# Substitutions in a nanobody against 6-carboxytetrahydropterin synthase

The target is 6-carboxytetrahydropterin synthase from Clostridium.

Target sequence: MECSYKFKFYINARHSVNLGGNQSDIHPHTWETVIYIAVKSQNYINFTKMEKMLEAYFHQYERKYLNDLKCFKESIPTMENIGRKIFVDISNVLESNNLILNSIEISENPTRTYIIKK

Starting nanobody, numbered sequentially rather than by an antibody scheme: QVQLVESGGGLVQAGGSLRLSCAASGRDHEYHPIGWFRQAPGKEREFVAAINIFLSRTYYADSVKGRFTISRDNAKNTVYLQMNSLKPEDTAVYYCAADEDHASSLKRPEDADYWGQGTQVTVSS

Structure prediction before any mutation:
């Protein structure tokens, strides 16, 4: 039996994407981001500390025009690229704490979700 | 939004030690990577060391590895650079820097969003 903790965060931000070589208009989204962290049998997780850290992490994007962020200068902040950035960052911090990121999910609407698995 | 104030610079003999301090304040500063760069006259600003609390990682330039140690006192919101076995080539203005990207290693000057005013370190032979 494999178990995970599920964490959910929202990003309210704006972006532009490429459409046939041209940049789209600036438009807002609320991205829903879901994080699944593997449970190890003998480890206790300090949930208060972890949640505070994750809240601070996601706050860095809040109310930003994502295309202006340094991390998106070489990678246009499509939903997929935002998801990849989050996956890499969260995976790295969890590894430093002897935890494993199983997957993330990111969506712009309830119908379509982009999923990144380890 | 993040303010950085350096202290601890001065004149020291080769082989000596100094400890630099960078006091950080402002909104959300606790998870920003903080580091040190230095600039000698006529040279470009170069990376020295950085600490990333979010990733629990430290980074050092090859030229200072084994001699310098970066650390952070979270209670005082202060990052320290302990500089041992100082050499004349360590003479420079040392700048504290911070990056808004929590996951940054802060190894390049262009990664920094905030800079301190700098503190002079002079190592005499």
């Amino acid at each position: 039996m494999e178990c995970s903790y599920k964490f959910k965060f929202y990003i309210n931000a704006r972006h532009s994407v490429n459409l046939g070589g041209n940049q789209s208009d600036i438009h807002p989204h609320t991205w829903e981001t879901v994080i699944y962290i593997a449970v190890k049998s003998q480890n206790y997780i300090n949930f208060t500390k972890m949640e505070k850290m994750l809240e601070a992490y996601f706050h860095q994007y809040e109310r930003k025009y994502l295309n202006d962020l340094k991390c998106f200068k070489e990678s246009i902040p499509t939903m997929e690229n935002i998801g990849r950035k989050i996956f890499v960052d969260i995976s790295n911090v969890l590894e430093s704490n002897n935890l494993i990121l199983n997957s993330i999910e990111i969506s712009e609407n309830p119908t379509r979700t982009y999923i990144i698995k380890k | 939004q993040v303010q950085l104030v350096e202290s601890g610079g001065g004149l020291v003999q080769a082989g000596g030690s100094l400890r630099l301090s960078c006091a950080a304040s402002g909104r959300d500063h606790e998870y920003h990577p903080i580091g040190w760069f230095r600039q000698a006259p006529g040279k470009e600003r170069e990376f020295v060391a950085a600490i990333n609390i979010f990733l629990s990682r430290t980074y050092y330039a090859d030229s200072v590895k084994g001699r310098f140690t970066i650390s952070r006192d979270n209670a005082k919101n202060t990052v320290y650079l302990q500089m041992n076995s100082l050499k004349p080539e360590d003479t420079a203005v040392y700048y504290c820097a911070a990056d808004e990207d929590h996951a940054s290693s802060l190894k390049r000057p262009e990664d920094a969003d905030y800079w301190g005013q700098g503190t002079q370190v002079t190592v005499s032979s």

All structures and effects on binding described here are computed predictions, not laboratory measurements.

1. Is the variant with D113N, in CDR3, predicted to bind better than the starting design? Yes, and it becomes the working design. The binder's aspartate forms a salt bridge with K70, in a target loop, and the similarly sized but neutral asparagine hydrogen bonds to the same lysine. That exchange alone does not explain the gain.

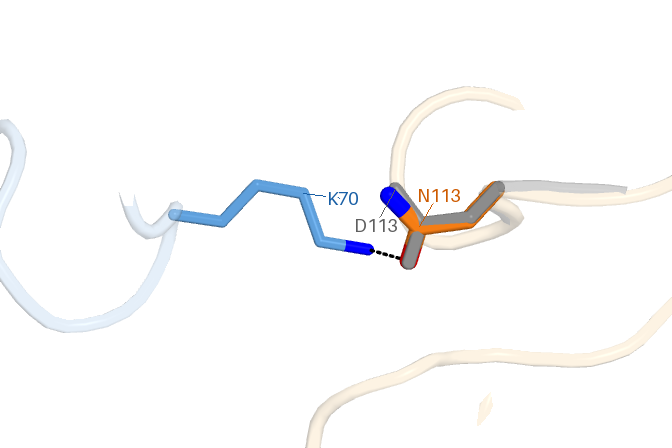
D113N beside target K70, with the old side chain in gray, the new one in orange and the target in blue. Throughout, dashed lines are the polar contacts of just the one model drawn; the description keeps to bonds found in a majority of the models.

2. Is D99W, also in CDR3, likely to hurt the interaction? Yes, predicted binding is far worse, and D99 stays. The aspartate pairs with target K70, whereas the tryptophan variant cannot be placed reliably on the target. The bulky ring may be hard to accommodate, but without a dependable structure the cause remains open.

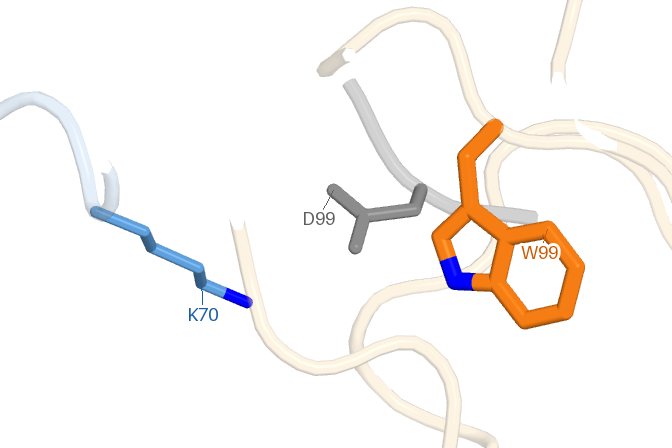
D99W, shown with target K70.

3. Would L55N, in CDR2, make the binder better? Probably not; it is predicted to be worse and is dropped. Leucine rests against N92 and V93 on a target helix. Asparagine keeps the V93 contact and the backbone hydrogen bond to target S96 but loses N92, while neighboring binder F54 loses touch with target D89. A polar amide seems a poor replacement for leucine's nonpolar surface here.

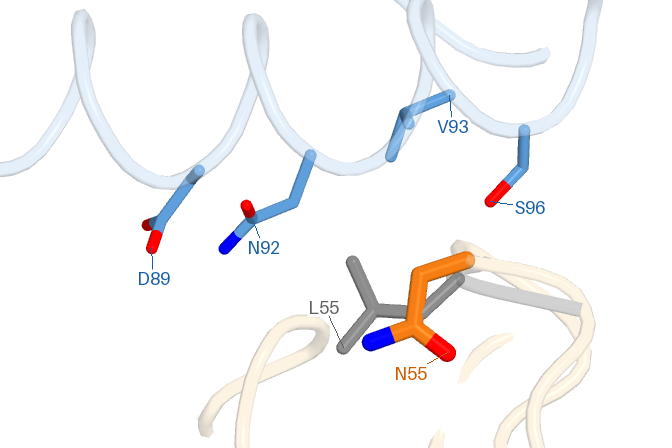
L55N among target D89, N92, V93 and S96.

4. How do Y31W in CDR1 and H102I in CDR3 together affect binding? Favorably: predicted binding improves, and both join the working design. Tryptophan covers target M53 and A56, as tyrosine did. Isoleucine retains histidine's contacts with target Y57 and Q60, including the backbone hydrogen bond to Q60, but gives up A56. Binder F54 also loses its contact with target D89. More hydrophobic side chains plausibly suit this helical surface, though neither substitution can be credited separately.

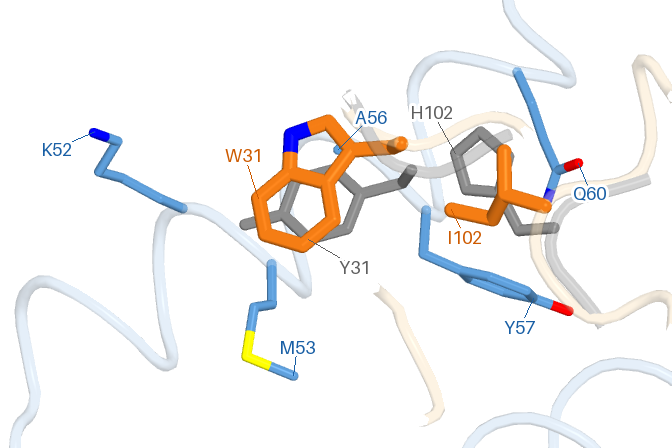
Y31W and H102I with target K52, M53, A56, Y57 and Q60.

5. Does the variant with F54L, in CDR2, bind worse than the working design? No, the two are predicted to be comparable, and F54 is retained. Phenylalanine lies against target M53, Y57 and V93. The smaller leucine reaches M53 and V93 but not Y57, while binder I102 picks up target A56. An aliphatic side chain apparently serves about as well as the phenyl ring on this hydrophobic patch.

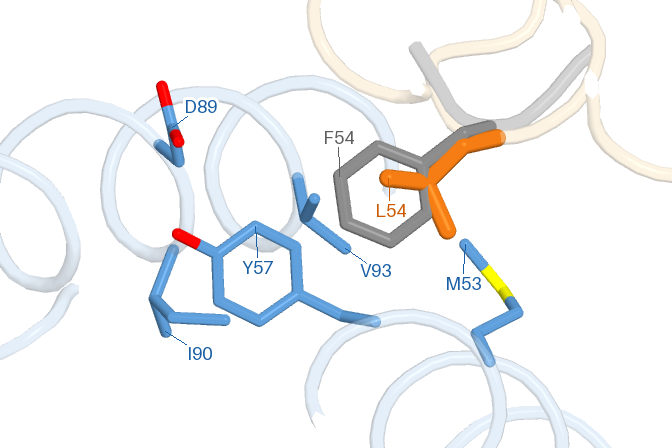
F54L with target M53, Y57, D89, I90 and V93.

6. Is the L55I variant predicted to be the better binder? No, it comes out worse, so leucine stays. Isoleucine touches the same target residues, N92 and V93, and preserves the backbone hydrogen bond to S96, so the contacts do not account for the loss. Its branch sits closer to the backbone, which suggests that shape matters here as well as hydrophobicity.

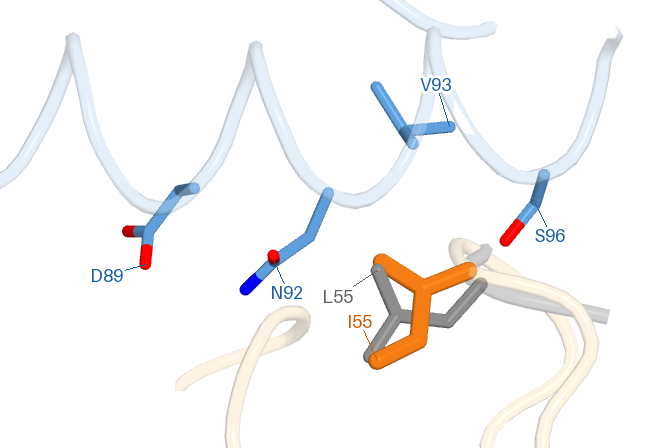
L55I beside target D89, N92, V93 and S96.

7. Is I34T, in CDR1, likely to weaken the interaction? No, it is predicted to help, and it is carried forward. Neither isoleucine nor the smaller, more polar threonine makes a lasting contact with the target. Elsewhere, binder A112 gains a backbone hydrogen bond to target K70, and binder D99 loses its salt bridge to that lysine. The benefit may be indirect, perhaps through how the loops settle, and the D99 bridge appears dispensable.

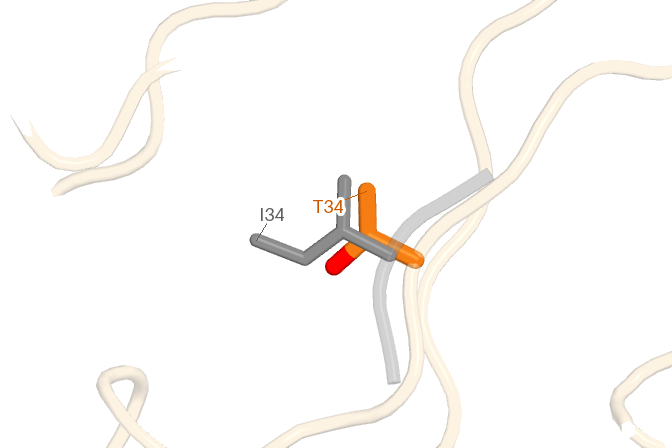
I34T, with no target residue near enough to draw.

8. Would F54W improve the binder? Probably, yes: modelled binding is better, and W54 enters the working design. Tryptophan keeps phenylalanine's contacts with target M53, Y57 and V93, extends to D89 and I90, and hydrogen bonds to the backbone of M53. Binder A112 loses its backbone bond to target K70. The indole probably suits this site because it spans more of the helical surface and has an NH donor that phenylalanine and leucine side chains lack.

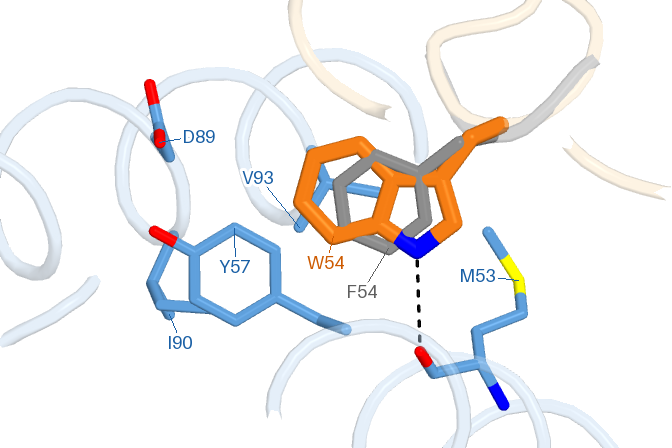
F54W among target M53, Y57, D89, I90 and V93.

9. What does H29V, in CDR1, do to binding? The predicted effect is neutral, and H29 remains. Neither the imidazole nor the small nonpolar valine engages the target consistently, which may be why the exchange matters little. Binder A112 regains its backbone hydrogen bond to target K70, with no evident benefit.

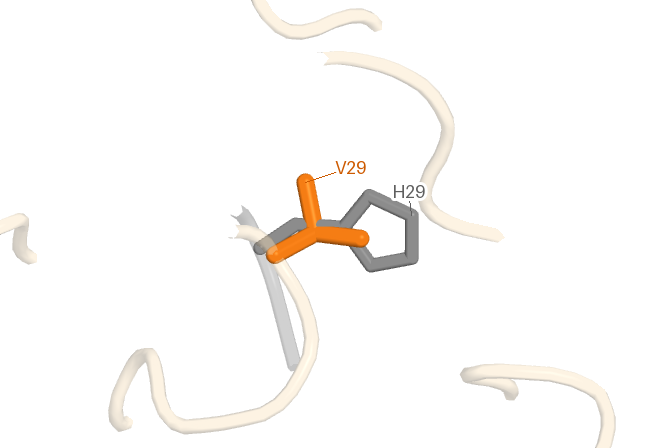
H29V, with no target residue close enough to appear.

10. Is the variant with D111T, in CDR3, a weaker binder than the working design? No, they are comparable in the prediction, and D111 stays. The aspartate residue makes a backbone hydrogen bond to target K70, while threonine only grazes it. Binder A112 forms a backbone bond to K70 instead, so neighboring positions may be able to stand in for each other.

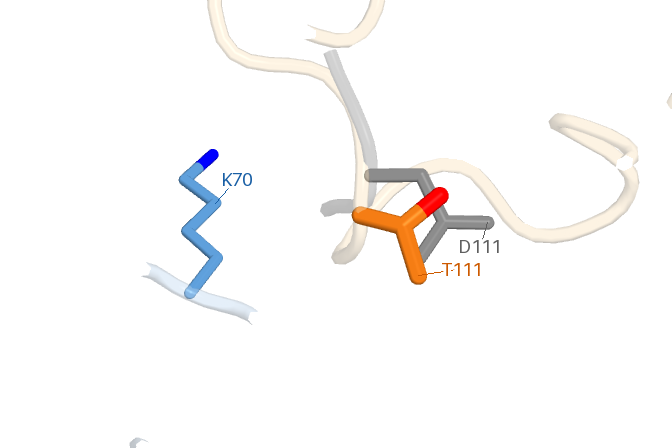
D111T next to target K70.

11. Is N113D, which restores the starting residue, predicted to give the better binder? No, the result is about the same, and N113 is kept. The hydrogen bond to target K70 becomes a salt bridge again, and binder W31 loses contact with target A56. Asparagine's advantage in trial 1 therefore seems to depend on the surrounding sequence, and is no general preference for a neutral side chain.

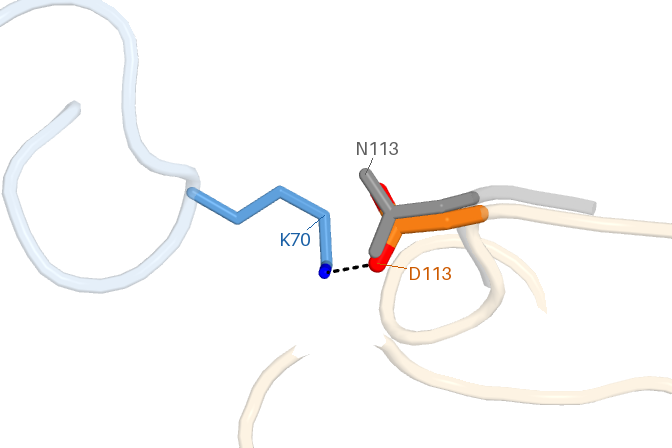
N113D next to target K70.

12. Is D101T, in CDR3, likely to harm the interaction? Yes, binding is predicted to weaken, so D101 stays. Aspartate forms a salt bridge with target K85, despite lying near the negative charge of target D89. Threonine removes both the attraction and the possible repulsion, and only brushes target Q60 and K70. The K85 pairing appears to be worth more than the nearby like charge costs.

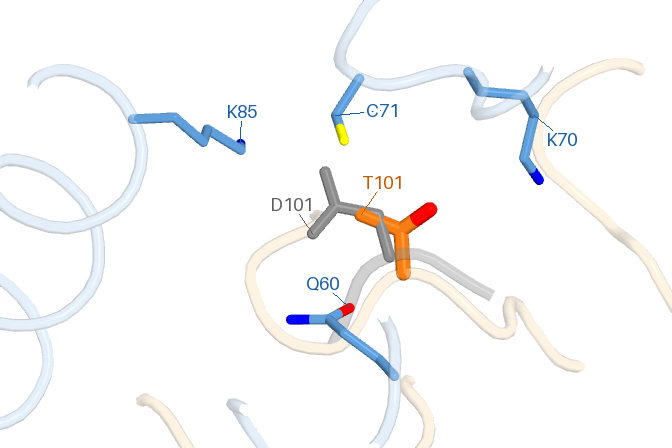
D101T with target Q60, K70, C71 and K85.

13. Would A103R, in CDR3, make a better binder? Probably not; the prediction is worse, and alanine is retained. Alanine sits against target D89. Arginine keeps that contact, adds a salt bridge to D89, touches target C71 and hydrogen bonds to target Q60 and Y61, while binder W31 gains target K52. However, binder D101 no longer pairs with target K85 or lies near D89. As in trial 12, losing the K85 bridge may be decisive, even with new contacts on offer.

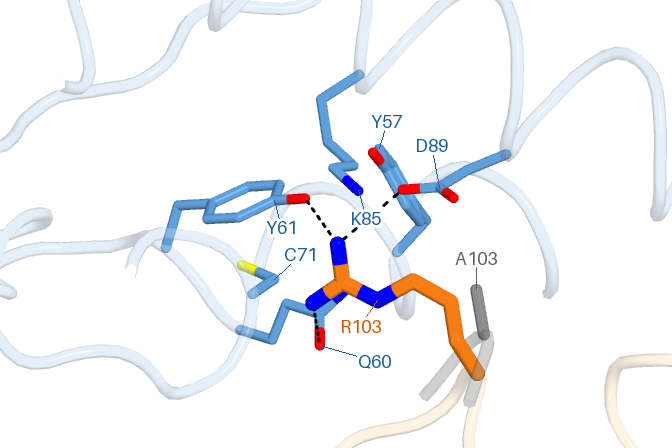
A103R among target Y57, Q60, Y61, C71, K85 and D89.

14. How does I102N affect binding? Unfavorably: predicted binding suffers, and I102 stays. The backbone hydrogen bond to target Q60 survives, but isoleucine's packing against target Y57 and Q60 disappears. This suggests that the position needs a side chain that lies against the helix, and that the backbone bond alone is not enough.

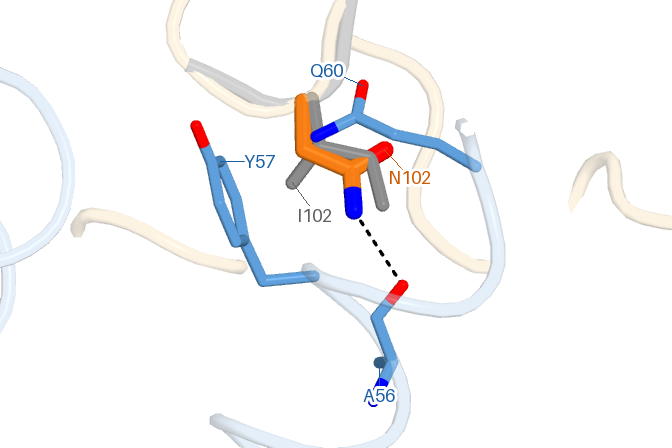
I102N beside target A56, Y57 and Q60.

15. Does the variant with H29I and H32L, both in CDR1, bind worse than the working design? Yes, according to the prediction, and both histidines are kept. Neither position holds a steady contact with the target before or after these hydrophobic substitutions. Binder E110 and A112 gain backbone hydrogen bonds to target K70, while binder L55 loses its own to target S96. An indirect shift of the loops is plausible, but the loss cannot be assigned to either substitution.

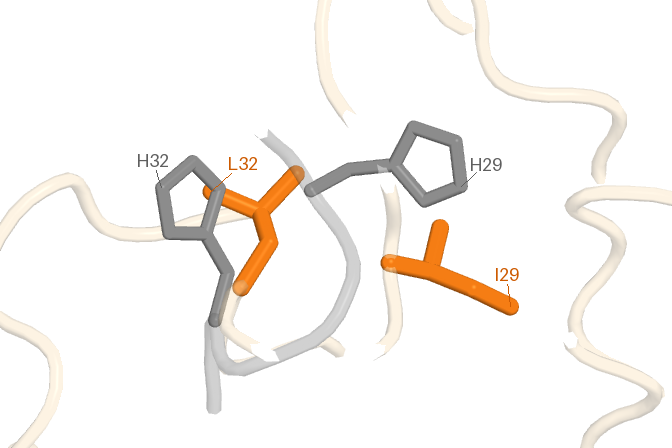
H29I and H32L, with no target residue near enough to show.

16. Is the variant combining L55T and I102Y predicted to bind better? No, it fares worse, and neither substitution is kept. Threonine still touches target V93 but loses N92 and the backbone hydrogen bond to S96. Tyrosine preserves isoleucine's contacts with target Y57 and Q60 and adds A56, while binder W31 loses target M53. The earlier results at position 55 make threonine a suspect, although this trial cannot separate the two.

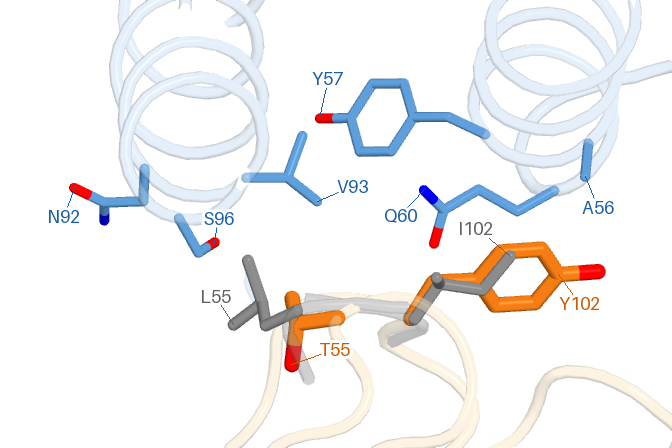
L55T and I102Y with target A56, Y57, Q60, N92, V93 and S96.

17. Is E110D, in CDR3, likely to hurt the interaction? No, predicted binding stays about the same, and E110 remains. Glutamate has only a glancing contact with target K70. With the shorter aspartate, both this position and binder A112 make backbone hydrogen bonds to that lysine. The charge is conserved, and further backbone bonds to K70 again seem to add little.

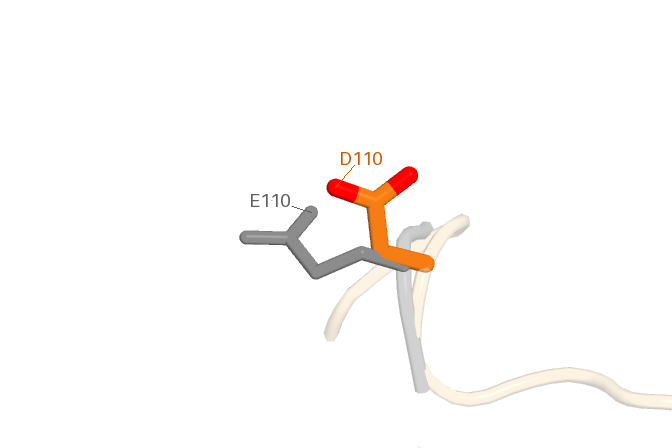
Close-up of E110D, with no target residue drawn.

18. Would D111W make the binder better? Probably not; modelled binding looks unchanged, and D111 stays. The backbone hydrogen bond to target K70 gives way to a marginal contact. Since aspartate, threonine and bulky tryptophan all perform similarly, this side chain probably contributes little to the interface.

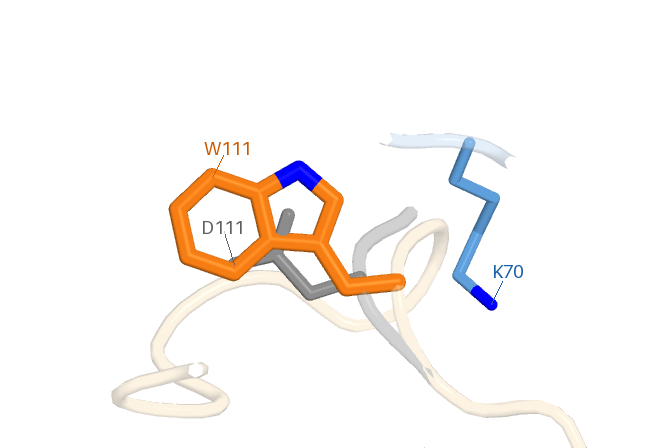
D111W next to target K70.

The best design overall is the working design from trial 8, carrying Y31W, I34T, F54W, H102I and D113N. It is predicted to bind far better than the starting nanobody, and its interface is modelled with confidence.

Final sequence: QVQLVESGGGLVQAGGSLRLSCAASGRDHEWHPTGWFRQAPGKEREFVAAINIWLSRTYYADSVKGRFTISRDNAKNTVYLQMNSLKPEDTAVYYCAADEDIASSLKRPEDANYWGQGTQVTVSS

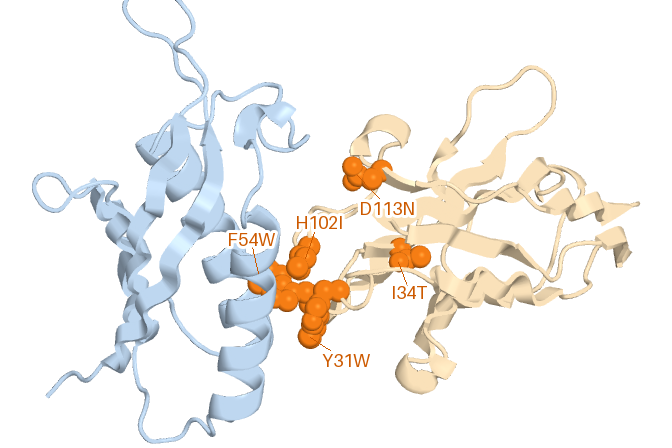
The whole final complex, with the target in pale blue, the binder in pale orange and the side chains that differ from the start as orange spheres.

What does this target want from a binder? The predictions favor well-fitted hydrophobic side chains against its helices. Tryptophan is the best residue tried at binder position 54, where it reaches from target M53 and Y57 to D89, I90 and V93 and hydrogen bonds to the M53 backbone. Position 55 favors leucine against target N92 and V93, with even isoleucine falling short. Binder W31, over target M53 and A56, and binder I102, against target Y57 and Q60, are favored as a pair.

Among the polar contacts, the predictions favor aspartate at binder position 101 to pair with target K85, with a small alanine nearby at 103. The contacts around target K70 are more forgiving: binder positions 110, 111 and 113 tolerate the replacements tried in the final design. Threonine is favored at binder position 34, apparently for indirect reasons.

The predictions argue against small polar residues at binder positions 55 and 102, removing the charge at 101, arginine at 103, the paired hydrophobic replacement of H29 and H32 and, above all, tryptophan at 99.